# A helical minibinder against a winged helix-turn-helix regulator

The target, a winged helix-turn-helix transcriptional regulator from Actinomycetes: MANQRRDAAEVRASALASGVRLRIIRLTRTQAMTNKELAERLDRDPATTLHHVRKLVDAGFLEPQSPRRGNRGAKEIPYRSRGLPWARGPQNEGAIAEAMLAAFLSEAGELDMKDVAQVRFVLDLTPERREEYERRLEELFEEFDHVAAAPGAERTAVYIAVYPSL

The starting binder, 80 residues long: GEEEELLKLLEAYQEYEAELEETARRFRRRIRAVLESAEMDEGVLARLQELLGIAEGMLVRIRGMIRDTRRRIREVRARQ

The two are predicted to dock like this:
């Protein structure tokens, strides 16, 4: 019983372990998009894109919306995401954390490292202070996430890992 | 049933392994390109090597998880 719940959670988390699926989640967070629109935006084959869309729907990260008419009158289903989960390392959520790292590595493999701002530091925090630090990071993200996009805004990806240091 | 859930898990892990293998191949190709360039950027090289190492460690782990999942499927089938 406990193994089945853990296995199901890992199947769902693995849906996040793809740079393409990460892009789909990000693109559909602020607007619903059809598979055709996603394929065009991603510059990928519609059949391959539909495979990713179905995996995200099955995992619960993407929700089909009411059908609409496309340019030629065909019914098209738009999809909307709720964004990426904020995963903090309880033991049962390690699969999500690993999937997010895999997605970052997939994206980083496509970037010029000079365009990737990175910082590393070590803090000496009590467990209570570490929880506060993580809470403030989440609050900071949410503050900027609610700001309306200004003209000239560029899409910026952020990856943050907080972990015990040796 | 139990076997069906394990088969879904196996498929998920195999796809994850394939994504990591592609990622590692991309980092290896980029490392080679940096090493072969006339103006080798040591900082870029070090970052790529670190990221490749992380991907390779993740591959070791997922391959172990695949082996474990296959064993669990065999055990379920043996009980039927």
């Amino acid at each position: 019983m406990a193994n089945q719940r853990r296995d199901a959670a890992e199947v769902r988390a693995s849906a996040l372990a793809s740079g393409v699926r990460l892009r789909i989640i990000r693109l559909t967070r602020t607007q619903a998009m059809t598979n055709k629109e996603l394929a065009e935006r991603l510059d990928r084959d519609p059949a391959t894109t539909l495979h990713h869309v179905r995996k995200l729907v099955d995992a619960g990260f993407l929700e089909p919306q009411s059908p609409r008419r496309g340019n030629r009158g065909a019914k098209e289903i738009p999809y909307r995401s709720r964004g990426l989960p904020w995963a903090r390392g309880p033991q049962n959520e390690g699969a999500i954390a690993e999937a997010m790292l895999a997605a970052f590595l997939s994206e980083a493999g496509e970037l010029d490292m000079k365009d990737v701002a990175q910082v590393r530091f070590v803090l000496d925090l009590t467990p209570e202070r570490r929880e506060e630090y993580e809470r403030r990071l989440e609050e900071l993200f949410e503050e900027f996430d609610h700001v309306a996009a200004a003209p000239g805004a560029e899409r910026t990806a952020v990856y943050i890992a907080v972990y015990p240091s040796l | 049933g139990e076997e069906e859930e394990l088969l879904k898990l196996l498929e998920a892990y195999q796809e994850y392994e394939a994504e990591l293998e592609e990622t590692a191949r991309r980092f290896r190709r980029r490392i080679r390109a940096v090493l072969e360039s006339a103006e080798m950027d040591e900082g870029v090289l070090a970052r790529l090597q670190e990221l490749l190492g992380i991907a390779e460690g993740m591959l070791v782990r997922i391959r172990g998880m695949i082996r474990d999942t296959r064993r669990r499927i065999r055990e379920v089938r043996a009980r039927q």

The binder lays two helices across a site built from both ends of the target chain. The target's N-terminal region offers Asp7, Glu10 and Val11, with His51 and Lys55 nearby. Its C-terminal region presents a hydrophobic strip of Leu101, Leu105, Ala108 and Met113, bordered by Glu98, Gln118 and Arg120.

None of these binders has been made or assayed; structures and outcomes alike are computed. Each candidate is built on the running best and compared with it.

## Along the target's C-terminal helix

The first candidate is A12L/R61N. Binder Ala12 rests against target Val11, and binder Arg61 forms a salt bridge with target Glu98. Under this variant, interaction with the target is predicted to be strongly disfavoured, so the starting design stays. The binder no longer takes up a reliable position. Leucine may crowd a close approach, and asparagine cannot supply arginine's charge, but the two effects cannot be separated.

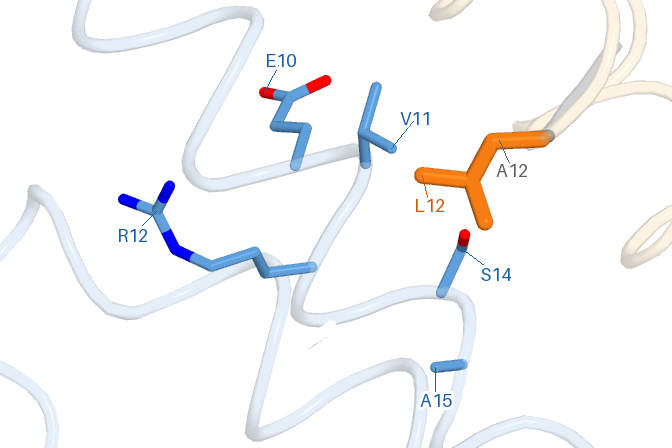
A12L laid onto the starting pose near target Glu10, Val11 and Ser14, with the old side chain gray, the new one orange and target residues blue. Dashes in these pictures mark polar contacts in a single prediction; a bond that most other predictions lack is treated as absent in the text.

R30K changes binder Arg30, which hydrogen-bonds to the backbone of target Ala108, Gly109 and Leu111. With R30K installed, the design is expected to prove a far superior binder, and it becomes the running best. Lysine keeps the bonds to Gly109 and Leu111, while binder Arg47 loses touch with target Gln118. The contacts do not explain so large a gain, though a compact ammonium group may suit the carbonyls exposed where the target helix ends.

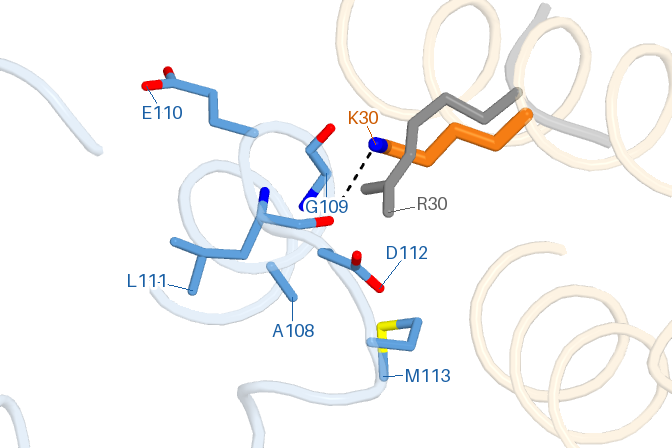
R30K beside the target stretch from Ala108 to Met113.

L20K replaces binder Leu20, which only grazes target Ala102. With it introduced, predicted affinity falls sharply, and leucine stays. No dependable binding pose emerges. Leu20 probably occupies a sheltered spot where a charge is costly to bury, or helps hold the binder's own helices together.

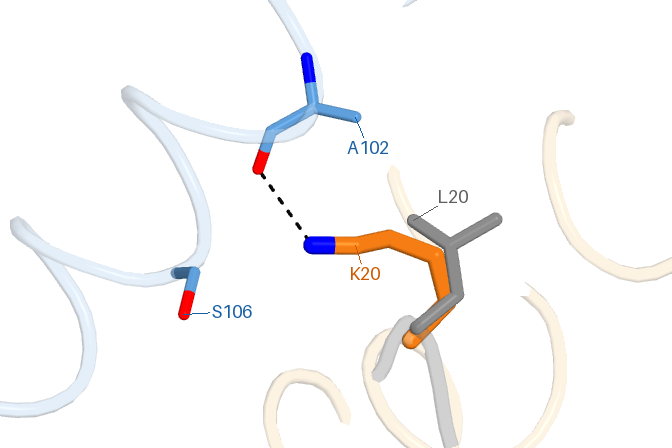
L20K with target Ala102 and Ser106.

In E5R/I54M, binder Glu5 has no lasting target contact, while binder Ile54 lies against target Leu101 and Leu105. Per the model, binding moves upward, and both mutations join the running best. Arg5 reaches target Gln4, and Met54 keeps Leu105. Binder Tyr16 also gains contact with target Ser14 and a hydrogen bond to the Ala99 backbone. A positive charge near target Asp7 could help, as could methionine's flexibility, but neither mutation can be credited alone.

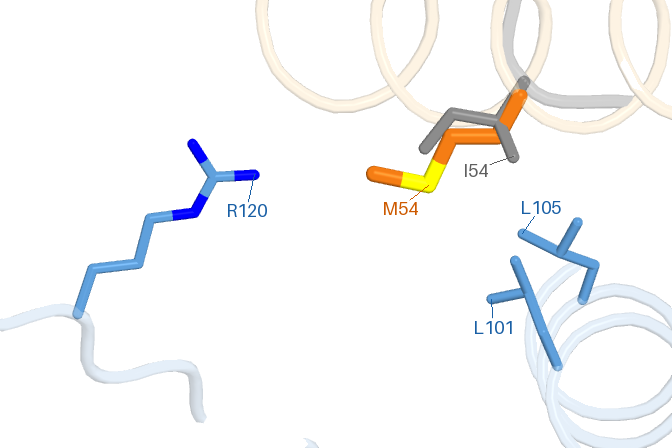
I54M with target Leu101, Leu105 and Arg120.

## The polar rim and the binder's loop

E15D shortens binder Glu15, which pairs with target Arg21 and Lys55 and hydrogen-bonds to His51. The model gives essentially unaltered binding, so glutamate stays. Asp15 holds only the Lys55 salt bridge, while binder Glu19 gains a hydrogen bond to target Ser18. An acid within reach of Lys55 may be enough here.

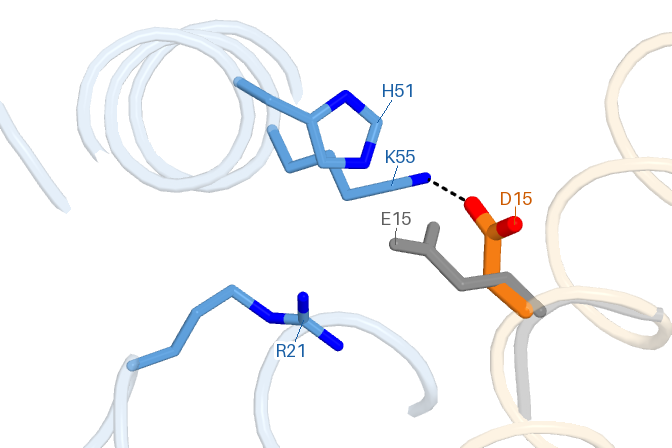
E15D with target Arg21, His51 and Lys55.

D41G falls in the binder's loop. Asp41 pairs with target Lys114 in the starting design but has no persistent partner in the running best. Under D41G, the interaction is predicted to be disfavoured, and the mutation is dropped. Gly41 also finds no partner, and binder Arg47 loses its bond to the backbone of target Val116. That alone explains little; glycine may loosen the loop that positions the second helix.

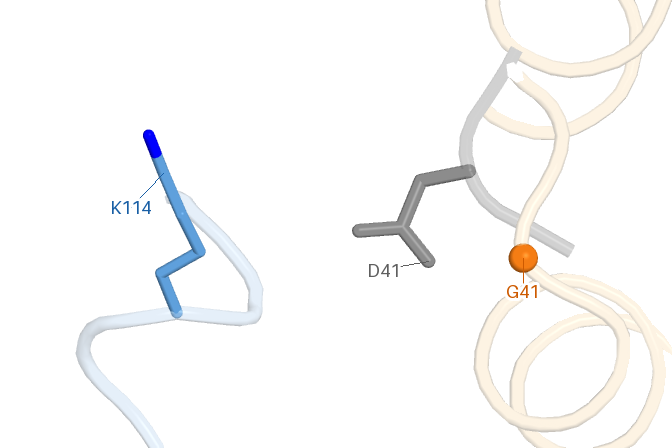
D41G near target Lys114.

## Around target Val11 and Met113

L9N/R47A alters both ends of the interface. Binder Leu9 covers target Asp7 and Val11, while binder Arg47 lies along target Met113 and hydrogen-bonds to its backbone and that of Val116. With the pair installed, the design is expected to be a far inferior binder and is set aside. The model cannot place it with confidence, plausibly because both ends lose packing at once.

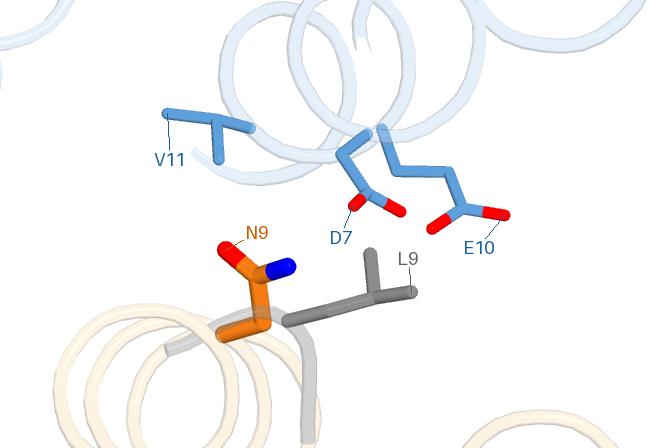
L9N with target Asp7, Glu10 and Val11.

L48V trims binder Leu48, which leans on target Met113. With valine introduced, computed affinity holds about steady, and the running best is unchanged. Val48 still reaches Met113, so a smaller hydrophobic side chain seems sufficient.

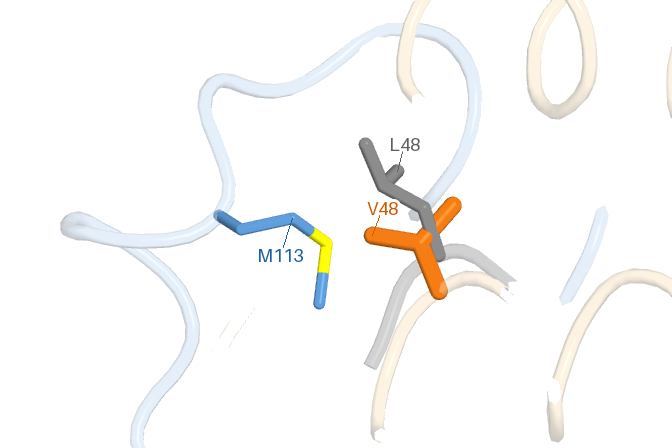
L48V beside target Met113.

L51F enlarges binder Leu51, which sits against target Leu105 and Met113. Modelled binding moves upward relative to the running best, and L51F is carried forward. The ring keeps both contacts and adds target Phe104, Ala108 and Gln118, while binder Val44 settles against Met113. Phenylalanine probably fills a largely hydrophobic hollow that leucine only partly occupies.

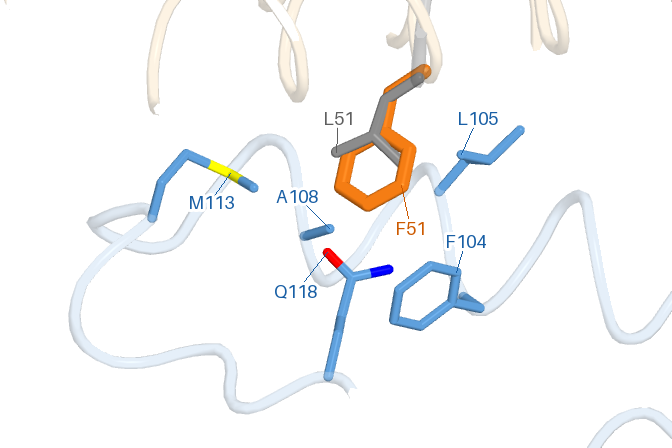
L51F among target Phe104, Leu105, Ala108, Met113 and Gln118.

## The target's N-terminal helix and its neighbours

In L9H/A12I, binder Leu9 contacts target Asp7 and Val11, and binder Ala12 just brushes target Val11, Ser14 and Lys55. The model returns severely impaired binding, and neither mutation is kept. His9 retains only Val11, and Ile12 meets Ser14. Binder Arg5 loses target Gln4 and the salt bridge it now makes with Asp7, and binder Tyr13 loses its hydrogen bond to target Glu10. Added polarity at position 9, bulk at 12, or both may unseat this end of the helix.

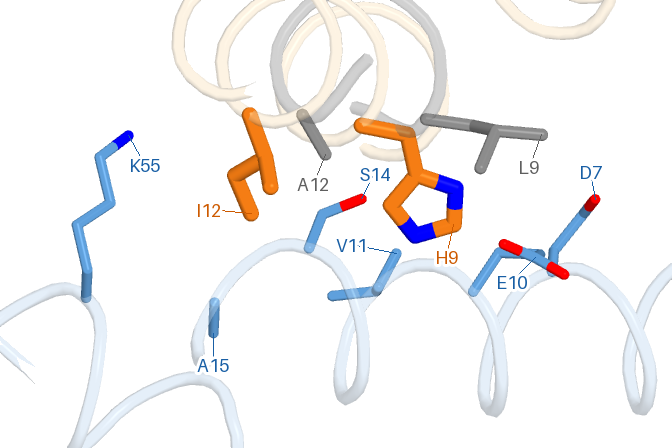
L9H/A12I with target Asp7, Glu10, Val11, Ser14 and Lys55.

R5K/Y13D changes binder Arg5, which touches target Gln4 and pairs with Asp7, and binder Tyr13, which hydrogen-bonds to target Glu10. Under this variant, the predicted interaction is disfavoured, and the running best stands. Lys5 has no stable contact, and Asp13 puts a negative charge beside Glu10. Neighbouring contacts rearrange, with binder Leu9 leaving target Val11. Charge repulsion and the lost salt bridge could both contribute.

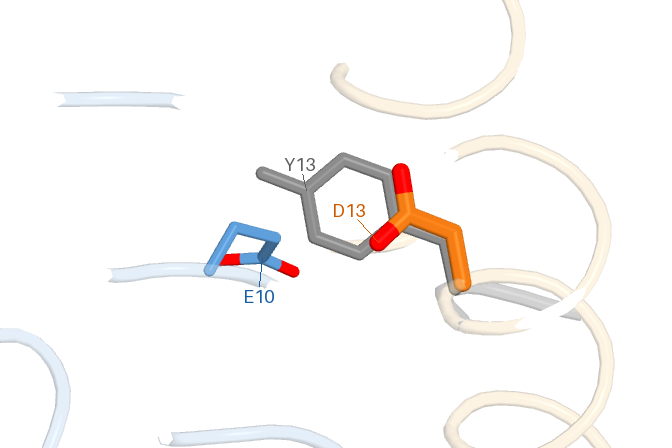
Y13D beside target Glu10.

L9N/T23H replaces binder Leu9, on target Asp7 and Val11, and binder Thr23, on target Leu105 and Ser106. With both installed, the candidate is predicted to be a much poorer binder and is discarded. Asn9 keeps only Val11, and His23 only Ser106. Binder Glu19 gains a salt bridge to target Arg21, but binder Tyr13, Glu15 and Tyr16 each lose hydrogen bonding. This suggests that the first helix sits less well, through either mutation or both.

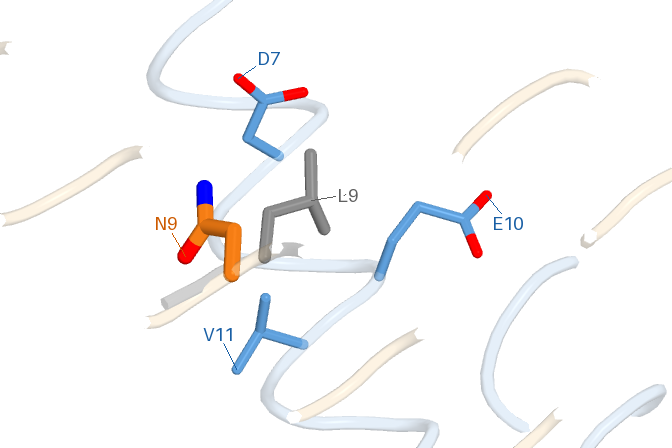
L9N facing target Asp7, Glu10 and Val11.

E15D comes up again, now with Phe51 in the binder and with Glu15 bonded to target His51 and Lys55. With aspartate introduced, predicted affinity stays roughly level, and Glu15 remains. Asp15 gives up His51 but keeps the Lys55 salt bridge, again suggesting that the length of this acid matters little.

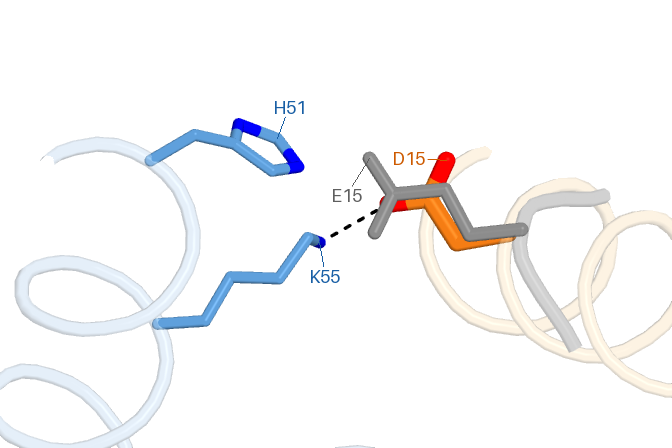
E15D with target His51 and Lys55.

## The hydrophobic strip and its borders

F27L/F51A changes binder Phe27, which covers target Leu105, Ala108 and Gly109, and binder Phe51, which spans the adjoining surface from target Phe104 to Met113 and Gln118. Per the model, binding moves steeply downward, so both rings stay. No convincing complex forms. The smaller side chains probably leave the hydrophobic core of the interface underfilled, though each one's share is unknown.

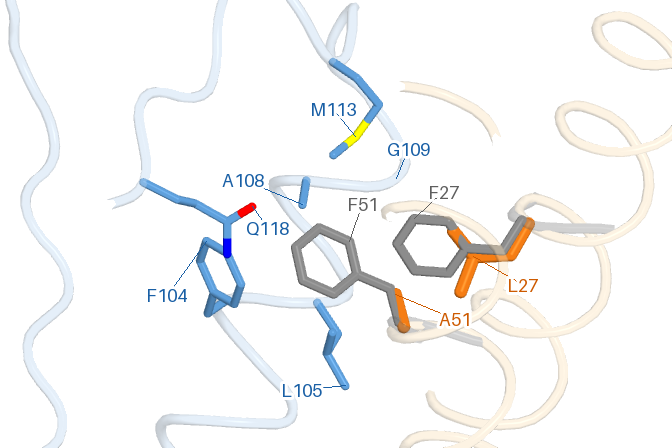
F27L/F51A laid onto the earlier design's pose, with target Phe104, Leu105, Ala108, Gly109 and Met113.

In M40F/R47L, binder Met40 is a loop residue without a regular target partner, while binder Arg47 hydrogen-bonds to target Gln118 and the backbone of Met113 and Val116. The model's output is greatly impaired binding, and the pair is dropped. Phe40 finds no lasting contact, and Leu47 touches Met113 and Gln118 without hydrogen bonds. Leucine may leave polar groups unsatisfied, or phenylalanine may disturb the loop.

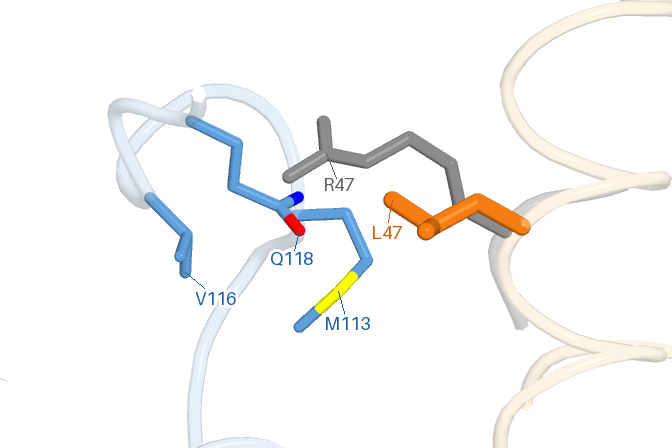
R47L with target Met113, Val116 and Gln118.

R47Q changes the same binder arginine alone, with the same bonds at stake. Under R47Q, the interaction is predicted to be largely unaffected, and the running best keeps Arg47. Gln47 loses the backbone bonds but still lies on target Met113 and hydrogen-bonds to Gln118. The positive charge therefore looks dispensable when the side chain can both pack and hydrogen-bond.

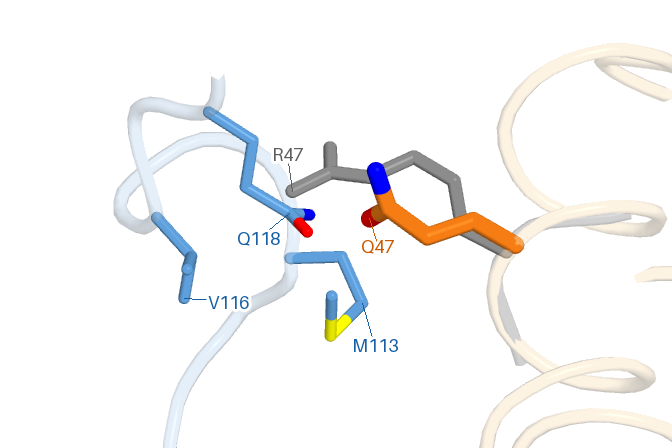
R47Q with target Met113, Val116 and Gln118.

M65R replaces binder Met65, which scarcely reaches target Glu10. With it installed, the design is expected to be a roughly equivalent binder, and it is not adopted. Arg65 forms a salt bridge with target Glu98, while binder Tyr16 trades its bond to the Glu98 backbone for packing against target Ala99. The new bridge may add little because binder Arg61 already pairs with that acid.

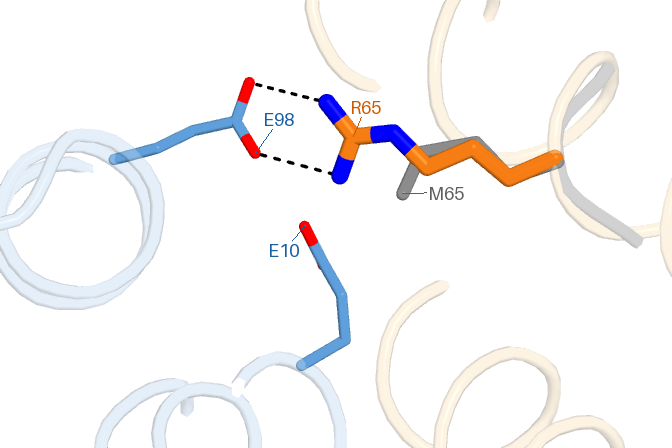
M65R with target Glu10 and Glu98.

In A12L/K30Y, binder Ala12 lightly touches target Val11, Ser14 and Lys55, and binder Lys30 bonds to the backbone of target Gly109 and Leu111. With these introduced, computed affinity falls a long way, and the running best is retained. The pose is too uncertain to read contacts from. Tyrosine probably cannot cap the target helix as lysine does, and leucine may be too large at position 12, but neither is tested alone.

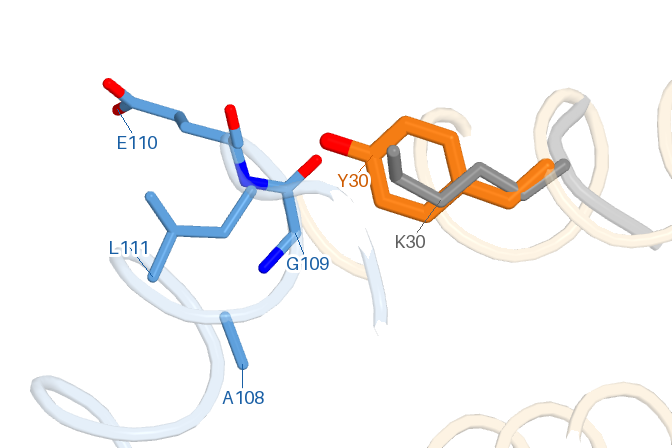
K30Y laid onto the earlier design's pose, beside target Ala108, Gly109, Glu110 and Leu111.

## The whole interface

The best design overall carries E5R/R30K/L51F/I54M. It is predicted to bind far better than the start, with a confidently modelled interface.

Its sequence: GEEERLLKLLEAYQEYEAELEETARRFRRKIRAVLESAEMDEGVLARLQEFLGMAEGMLVRIRGMIRDTRRRIREVRARQ

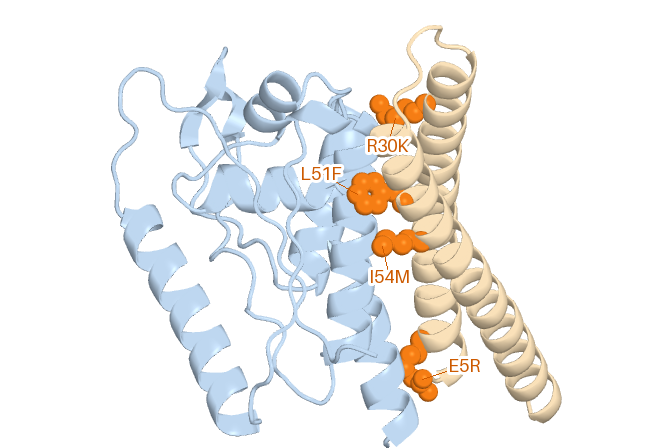
The final complex, with the target pale blue, the binder pale orange and the side chains that differ from the start as orange spheres.

The predictions favour large hydrophobic side chains over target Leu105, Ala108 and Met113, with binder Phe51 the clearest case and Phe27 alongside it. Binder position 48 accepts leucine or valine. Where the target helix ends, at Gly109 and Leu111, they strongly prefer lysine to arginine at binder position 30. Position 47 is served by arginine or glutamine, which can pack while hydrogen-bonding to target Gln118.

Against the target's N-terminal helix, the favoured binder has Arg5 by Asp7, Leu9 on Val11, a small residue at 12 and Tyr13 on Glu10. The evidence for these, as for Phe27 and Met54, comes only from paired mutations. Either acid at binder position 15 suits target Lys55.

The predictions argue directly against lysine at binder position 20 and glycine at 41. More tentatively, they argue against a polar residue at 9, bulk at 12, an acid facing target Glu10, and shrinking the rings that cover the hydrophobic strip.